The starting design was a 76-residue minibinder of two helices, and the model could not place it with confidence anywhere on its target, thiamine diphosphokinase from Thermotogaceae. All structures and binding outcomes described here were computed, and none was measured in an experiment.

Target sequence: MRCLLFLNGKYGEREEIKLDPTDLLIAVDGGVKFLLSRGLLPHIFVGDADSVDQSQLKMLEKSGCEVMLYPQEKDEIDAELAIEEAIKRQAQQIIVVGWKGDRIDMILALIYLMARCKVPIKAVSDDLEMGTVSGEALLEAEVGEKWSILPICGDASKVTLKGFKYNLCEAVMPCLKPFGVSNVALSNRVFISVKEGKVVYFRWRREPL

Starting binder sequence: GIEEVREAIRLVRENLAWYTRFYFELLREIEEVEGGGEERERRIRELREMVRMAAARIEKLQRHLRALQAELAALS

Modelled complex:
């Protein structure tokens, strides 16, 4: 089953997320407002009561939503708790939405959580997809899309990129010399292999203006 | 309060409509599966699992709708 996490970041006005009837919907804090604005109910709410007013919490409970409240003074960020809940629910894929915003520190933290996650996970918005690779990935692309591939968690070694304008063959990507920005997809499928370390990729899905 | 219960009823009805539409679309898709042998059988099993999950969600929403309607009647 696929699990969707709706975080408390910014959603584009044209944000469209195609749902499957078998999807598990987890709302995180104010991310629930996006679902409710589309007339959708989450299966699970994660966060603290201060992120949603009490009448909305009561309505969620009465509508059959599982409400998981955590204290504000916890060590984990709410996205981490939501990812852990998705894993406990045996998600085979995790899609994160509502992650963009002014809190760049929270975006970086999310990338580390995604790199740690043992279940296939990616974060999406109306114009951007990001994911992490440790090992091999064959990913969908569109010719002409802008891509950036960057090491995370230190250097990435024995990196192979295929299907891009700027390919690599068993190369080192030093974390302190970020050479992987502003690549271009030249195929409808691209290949990323990382034998040591991890990388994050950024795929810009909207055509250039 | 009465307005919270009315809003929950509205949302549950919208979700019931959404899952009910998908339920019947899945049933139609099962009837339209082409081919034969093991590949056809696997696809039908996948679609039947989706139907079961949609039906379970519909049943849960129906229970909540009935409880909310009873609560609204008591508040009126």
């Amino acid at each position: 089953m696929r699990c969707l996490l709706f975080l408390n970041g910014k959603y584009g006005e044209r944000e469209e997320i195609k749902l499957d009837p078998t999807d598990l919907l987890i709302a995180v804090d104010g991310g629930v407002k996006f679902l409710l604005s589309r007339g959708l109910l989450p299966h699970i709410f994660v966060g603290d009561a201060d992120s949603v007013d009490q009448s909305q919490l009561k309505m969620l409970e009465k509508s059959g939503c599982e409400v998981m409240l955590y204290p504000q003074e916890k060590d984990e960020i709410d996205a981490e708790l939501a990812i852990e809940e998705a894993i406990k629910r045996q998600a085979q894929q995790i899609i994160v939405v509502g992650w963009k915003g002014d809190r760049i520190d929270m975006i970086l933290a999310l990338i580390y959580l995604m790199a740690r996650c043992k279940v296939p996970i990616k974060a999406v918005s109306d114009d951007l997809e990001m994911g992490t690779v440790s090992g091999e990935a064959l990913l969908e692309a569109e010719v002409g899309e802008k891509w950036s591939i960057l090491p995370i968690c230190g250097d990435a070694s024995k990196v192979t990129l295929k299907g891009f304008k700027y390919n690599l063959c068993e190369a080192v990507m030093p974390c302190l010399k970020p050479f992987g920005v502003s690549n271009v997809a030249l195929s409808n499928r691209v290949f990323i292999s990382v034998k040591e370390g991890k990388v994050v990729y950024f795929r810009w899905r909207r055509e250039p203006l | 309060g009465i307005e919270e219960v009315r809003e929950a009823i509205r949302l549950v009805r919208e979700n019931l409509a959404w899952y009910t539409r998908f339920y019947f679309e899945l049933l139609r898709e099962i009837e339209e599966v082409e081919g034969g042998g093991e590949e056809r059988e696997r696809r039908i099993r996948e679609l039947r699992e989706m139907v079961r999950m949609a039906a379970a969600r519909i049943e849960k929403l129906q229970r909540h709708l009935r409880a909310l309607q009873a609560e609204l009647a008591a508040l009126s």

Each mutant was made from the best design so far, called the baseline, and compared with it. The first combined N to Y at position 15, in helix 1, with E to D at position 71, in helix 2, and it ranked lower. One mutation added an aromatic ring and the other shortened an acid, but neither design had a reliable placement to explain the result.

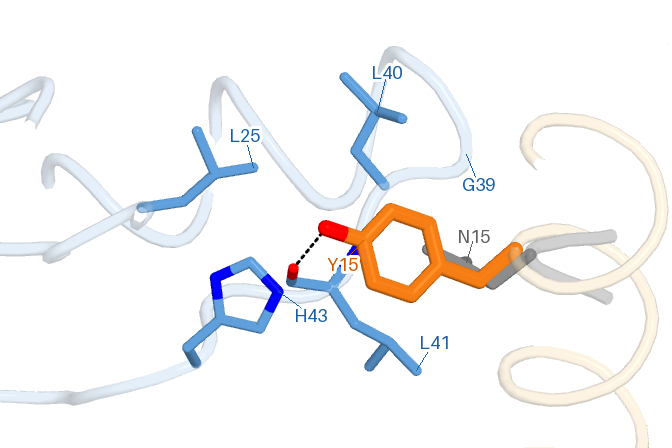
N to Y at position 15, with the old side chain in gray, the new one in orange and target residues L25, G39, L40, L41 and H43 in blue. These views use one predicted model apiece and draw its polar contacts as dashes; the text counts only contacts that most of the models share.

L to M at position 11 with N to E at position 15 gave a poorer predicted binder. These helix 1 mutations brought a more flexible hydrophobic chain and a negative charge. The placement remained uncertain, so no contact could be blamed, and the starting design stayed the baseline.

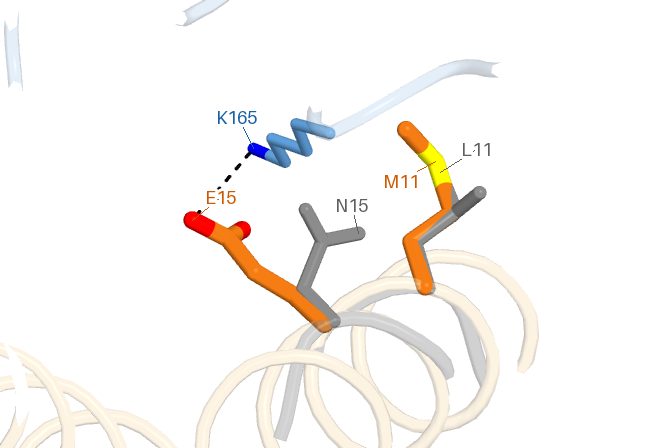
L to M at position 11 and N to E at position 15, with target K165 and the old binder laid onto the new pose.

With L to G at position 61, in helix 2, predicted affinity rose sharply, and the mutant became the baseline. The binder now had a defined seat on the target. G61 itself made no lasting contact, however, so the contacts did not explain why removing the side chain helped so much.

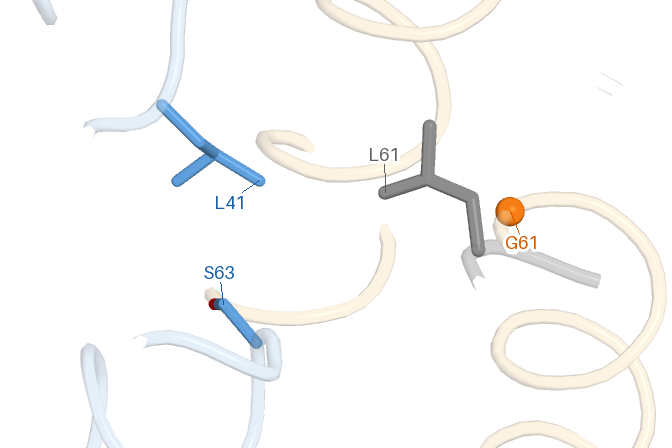
L to G at position 61, with target L41 and S63.

L to Q at position 11 together with H to W at position 64 ranked far lower. In the baseline, L11 had rested against target L36, L41 and M59, while H64 lay against target S63 and hydrogen-bonded to the backbone of K62. The mutant lost its defined placement. A polar amide probably suited the hydrophobic patch poorly, and the bulky indole may have crowded its site, but the effects could not be separated.

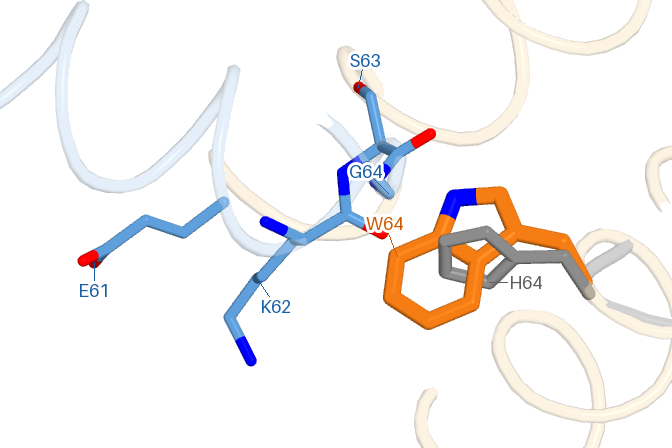
H to W at position 64, with target E61, K62, S63 and G64 and the mutant laid onto the earlier design's pose.

M to K at position 50 and A to V at position 54, both in helix 2, were together predicted to improve binding and were carried forward. M50 had touched target D20 and P21, whereas K50 formed a salt bridge with D20 and leaned on T22. V54 met target P21 as alanine had, with more hydrophobic surface to offer the proline ring. Elsewhere, binder Y19 gained a hydrogen bond to target H43, and binder W18 reached P21 as L26 left it.

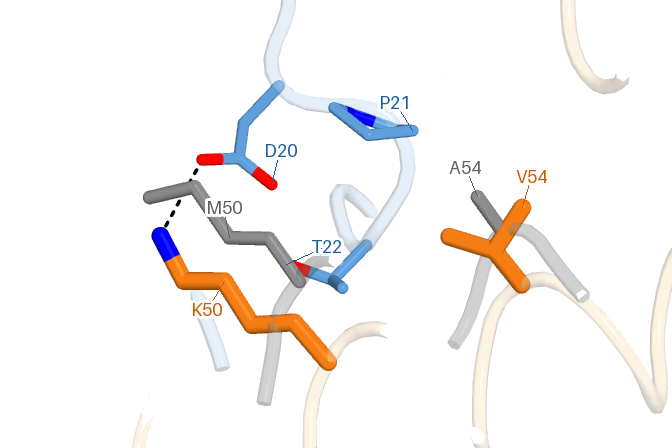
M to K at position 50 and A to V at position 54, with target D20, P21 and T22.

W to L at position 18 produced a better predicted binder, which became the baseline. The tryptophan in helix 1 had covered target L19, P21 and L40, while the leucine only grazed L19 and L40. Nearby, binder L11 gained contact with target G39, and binder N15 now hydrogen-bonded to the G39 backbone through its side chain instead of its main chain. The smaller residue may have let its neighbors settle more favorably against this loop.

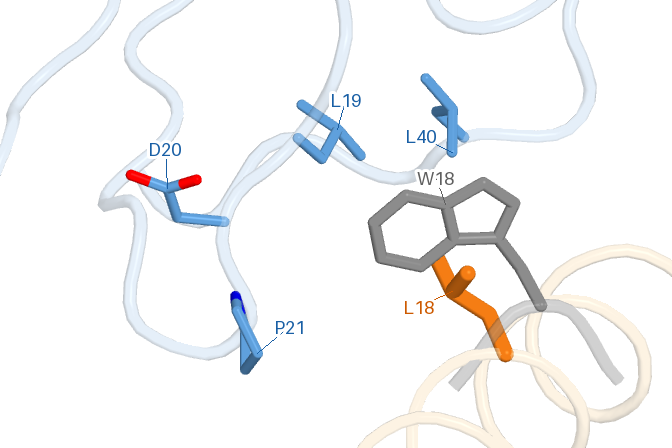
W to L at position 18, with target L19, D20, P21 and L40.

K to M at position 50 left predicted affinity about the same, and lysine was retained. Both side chains lay against target T22, and the salt bridge to D20 was already absent from this baseline. The charge thus seemed dispensable, which suggested that V54 had supplied the earlier joint gain, although position 18 had changed in between.

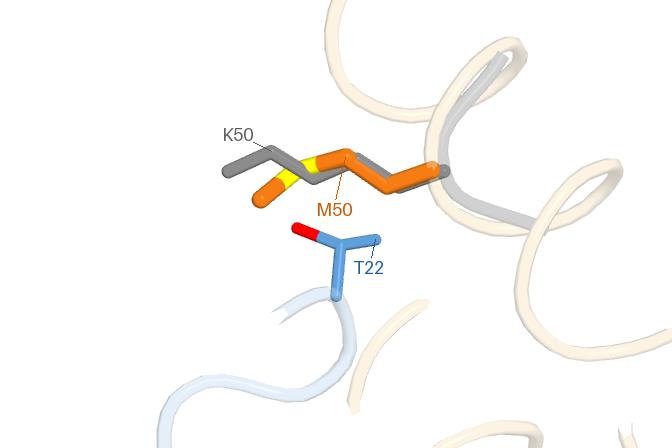
K to M at position 50, with target T22.

N to D at position 15 was predicted to impair binding. N15 had hydrogen-bonded to the backbone of target G39 and L41 while fitting against L40 and L41. D15 kept only a contact with L41, and binder L11 drew away from G39 and L41. Aspartate is nearly the size of asparagine but is charged and lacks its hydrogen-bond donor, so the loop appeared to favor the neutral amide.

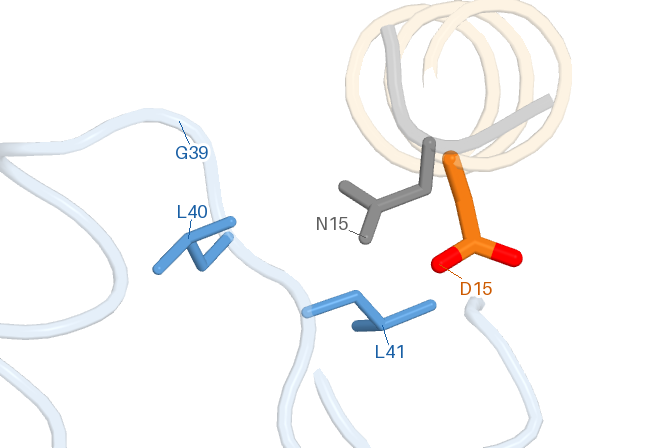
N to D at position 15, with target G39, L40 and L41.

The mutant carrying E to R at position 7 and L to F at position 11 ranked level with the baseline and was not kept. Residue 7 touched target M59 with either charge, and F11 met the same target residues as leucine: L36, G39, L41 and M59. This patch seemed to accept an aromatic ring as readily as an aliphatic chain.

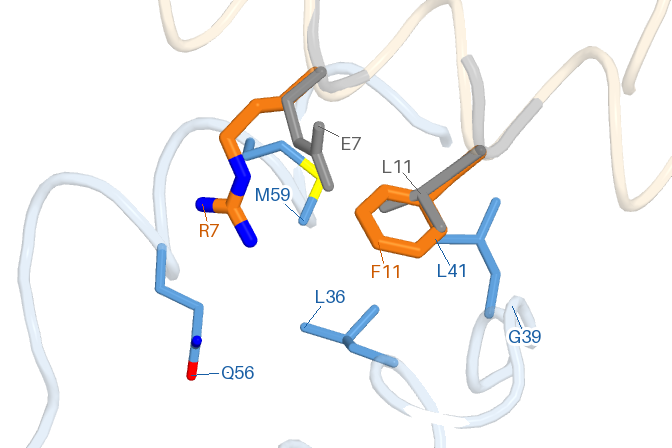
L to F at position 11 and E to R at position 7, with target L36, G39, L41, Q56 and M59.

After F to Q at position 22 and R to P at position 57, predicted affinity fell steeply. F22 had lain on target L19 and P21. R57 had hydrogen-bonded to the backbone of target P21, T22 and D23 and pressed against T22 and H43. The mutant could no longer be placed reliably. Proline cannot donate those bonds and probably distorted helix 2, but glutamine also removed a hydrophobic ring, and neither mutation was tested alone.

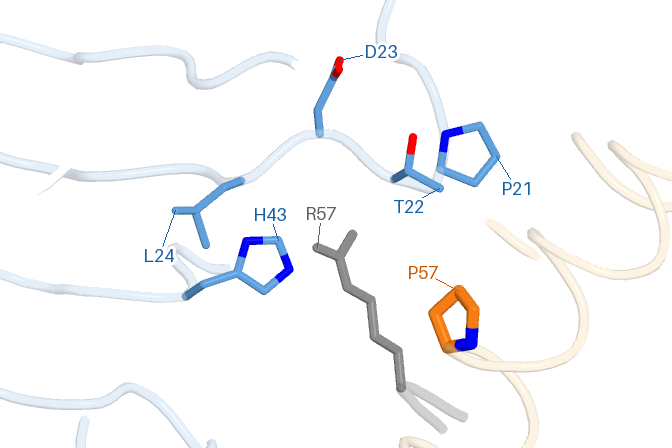
R to P at position 57, with target P21, T22, D23, L24 and H43.

G to L at position 61 with L to A at position 68 ranked higher, and both entered the baseline. The restored leucine just brushed target L41 and S63, while A68 gave up the contact that L68 had made with target K62. Binder A8 shifted from target M59 to K62, E4 gained a hydrogen bond to target S55, and M53 reached target M1. Leucine at 61 was therefore compatible with this site. Perhaps L61 and L68 together had been too bulky at the start, though other mutations had intervened.

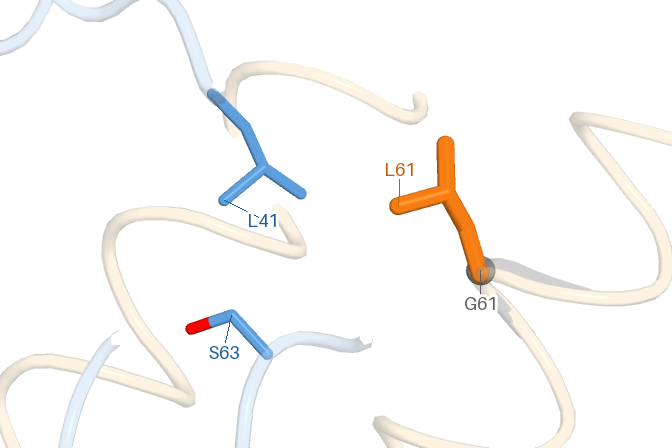
G to L at position 61, with target L41 and S63.

F to W at position 22 made no clear difference to predicted binding, and F22 stayed. The larger ring kept the contact with target P21 and extended to L19. Binder K50 regained its salt bridge with target D20, while R57 slipped off target H43. Extra aromatic surface apparently brought no net benefit.

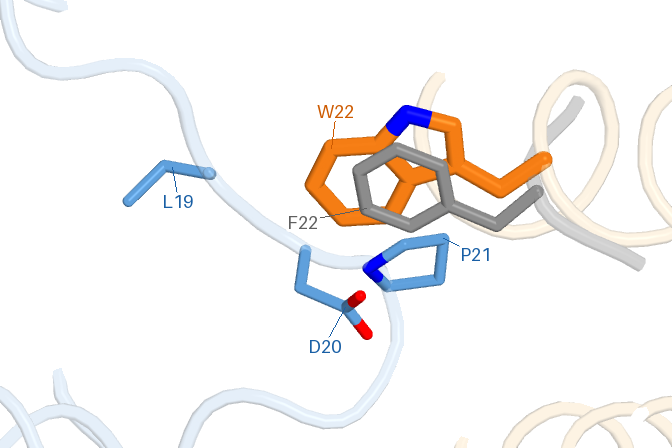
F to W at position 22, with target L19, D20 and P21.

With V to D at position 5, the ranking held steady and the baseline was unchanged. Near the start of helix 1, the aspartate preserved valine's contact with target K62 and added a salt bridge to it. Such ion pairs often yield little because both charges must shed some water, which may have been the case here.

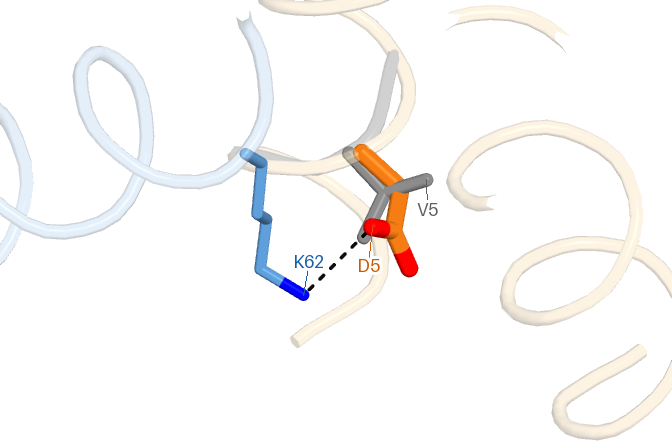
V to D at position 5, with target K62.

N to F at position 15 made the design less likely to bind, by the model. The ring spread across target L25, L40, L41 and H43, but the hydrogen bonds to the G39 and L41 backbone were gone, and binder R57 no longer rested on H43. As with aspartate, the loss of those bonds was the likely cause, and wider hydrophobic contact did not make up for it.

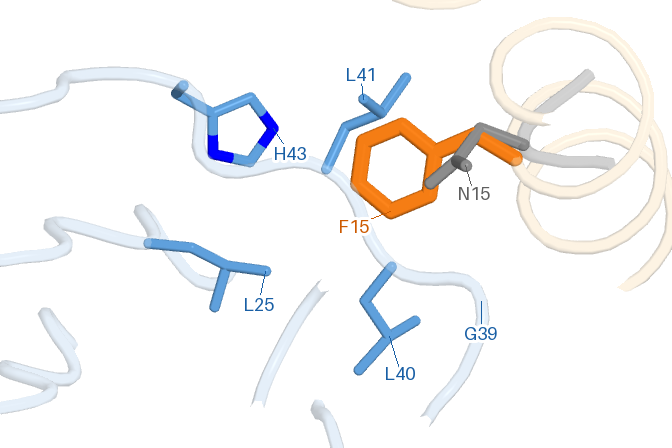
N to F at position 15, with target L25, G39, L40, L41 and H43.

E to W at position 7 and K to Y at position 50 yielded a comparable predicted binder, and neither was adopted. Where glutamate had skimmed target M59, W7 lay across L36, Q56 and M59. Y50 touched target T22 as lysine had. Binder R57 traded its hydrogen bonds to the target backbone at P21 and T22 for bonds to the L41 backbone and H43, while binder Y19 lost its bond to H43. The gains and losses may have cancelled.

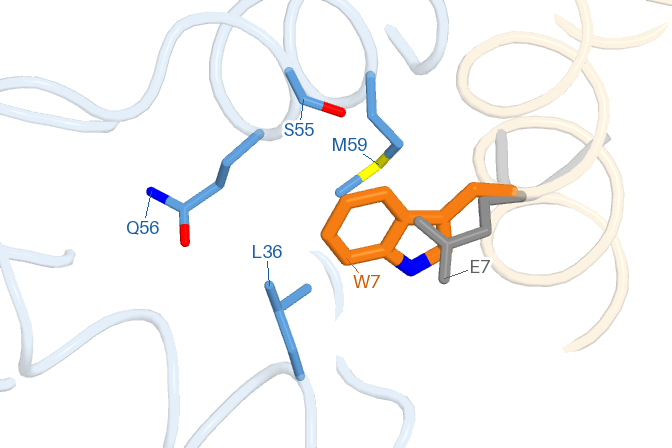
E to W at position 7, with target L36, S55, Q56 and M59.

Predicted affinity scarcely moved with A to I at position 8, so alanine remained. Isoleucine touched target M59 as well as K62, and binder H64 gained a hydrogen bond to the K62 backbone. However, binder E4, V5 and L11 lost their packing against target S55, K62 and L36, respectively. The larger side chain seemed to gain contact at its neighbors' expense.

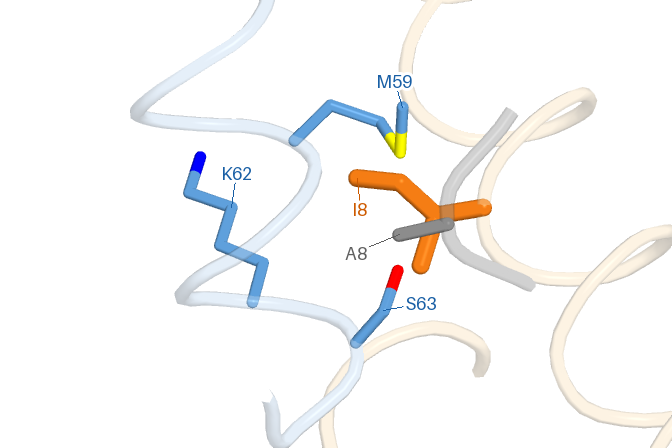
A to I at position 8, with target M59, K62 and S63.

E to K at position 14 was predicted neither to improve nor to impair binding, and it was set aside. Both residues made only glancing contact with target G39, so this helix 1 position probably lay too far toward the rim for its charge to matter.

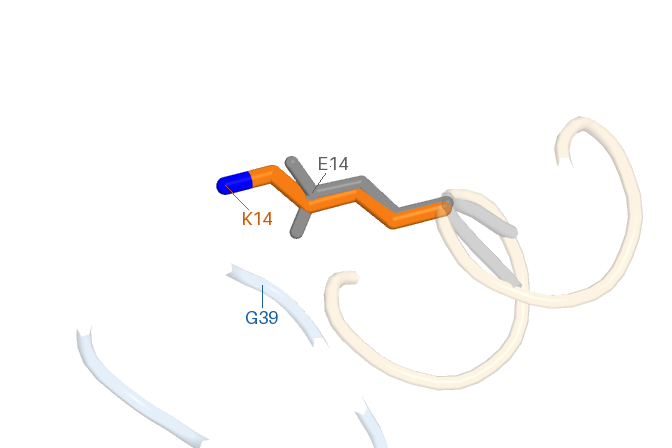
E to K at position 14, with target G39.

F to Y at position 22 combined with L to N at position 61 ranked lower. Y22 still sat on target P21, but N61 lost leucine's light contact with target L41 and S63. Binder K60 also lost its hydrogen bond and packing with target G64, and L11 parted from target L36. An amide at 61 may have unsettled this stretch of helix 2, although the new hydroxyl at 22 could also have contributed.

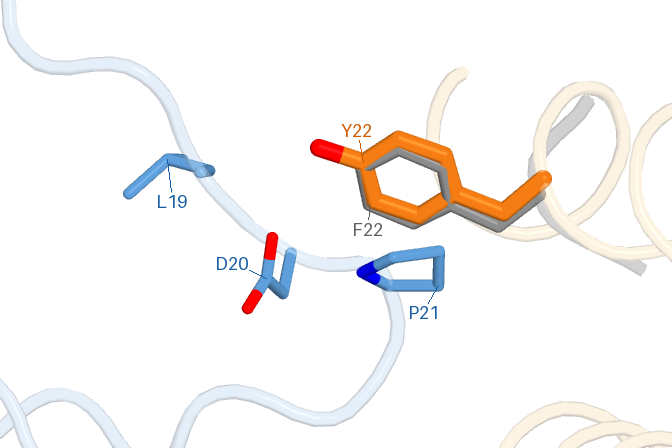
F to Y at position 22, with target L19, D20 and P21.

The best design overall carried W to L at position 18, M to K at position 50, A to V at position 54 and L to A at position 68, with position 61 back at its original leucine. It ranked far higher than the start, and its interface was modelled with confidence.

Final binder sequence: GIEEVREAIRLVRENLALYTRFYFELLREIEEVEGGGEERERRIRELREKVRMVAARIEKLQRHLRAAQAELAALS

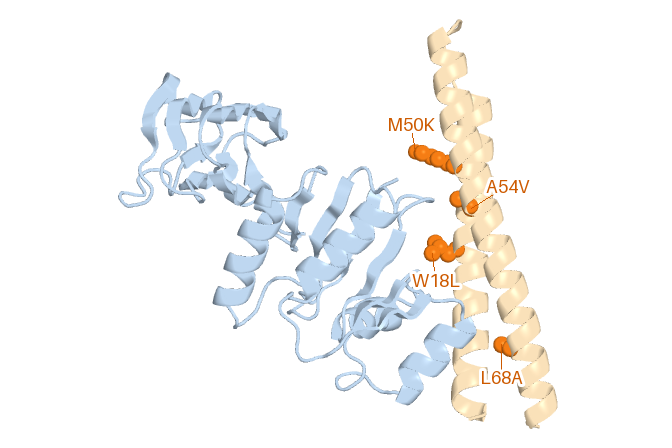
The whole final complex, with the target in pale blue, the binder in pale orange and the side chains that differ from the start as orange spheres.

For this target, the predictions favored hydrogen bonds to loop backbone, flanked by hydrophobic packing. Binder N15 supplied a small neutral amide to target G39 and L41, and binder R57 supplied a long hydrogen-bond donor to target P21, T22 and D23. Position 11 suited leucine or phenylalanine against target L36, L41 and M59. Target P21 was well served by phenylalanine or tryptophan at binder position 22 and probably by valine at 54. Around these, binder E4, Y19 and K60 hydrogen-bonded to target S55, H43 and G64, respectively, binder H64 rested on target S63 and G64, and binder E71 paired with target K62.

The model preferred leucine to tryptophan at position 18, and it favored L61 with A68 over G61 with L68. Added bulk or altered charge at positions 5, 7, 8, 14 and 50 brought no clear predicted gain. The clearest change to avoid was replacing N15. On the weaker evidence of paired mutations, the predictions also argued against polar amides at 11, 22 or 61, proline at 57 and tryptophan at 64.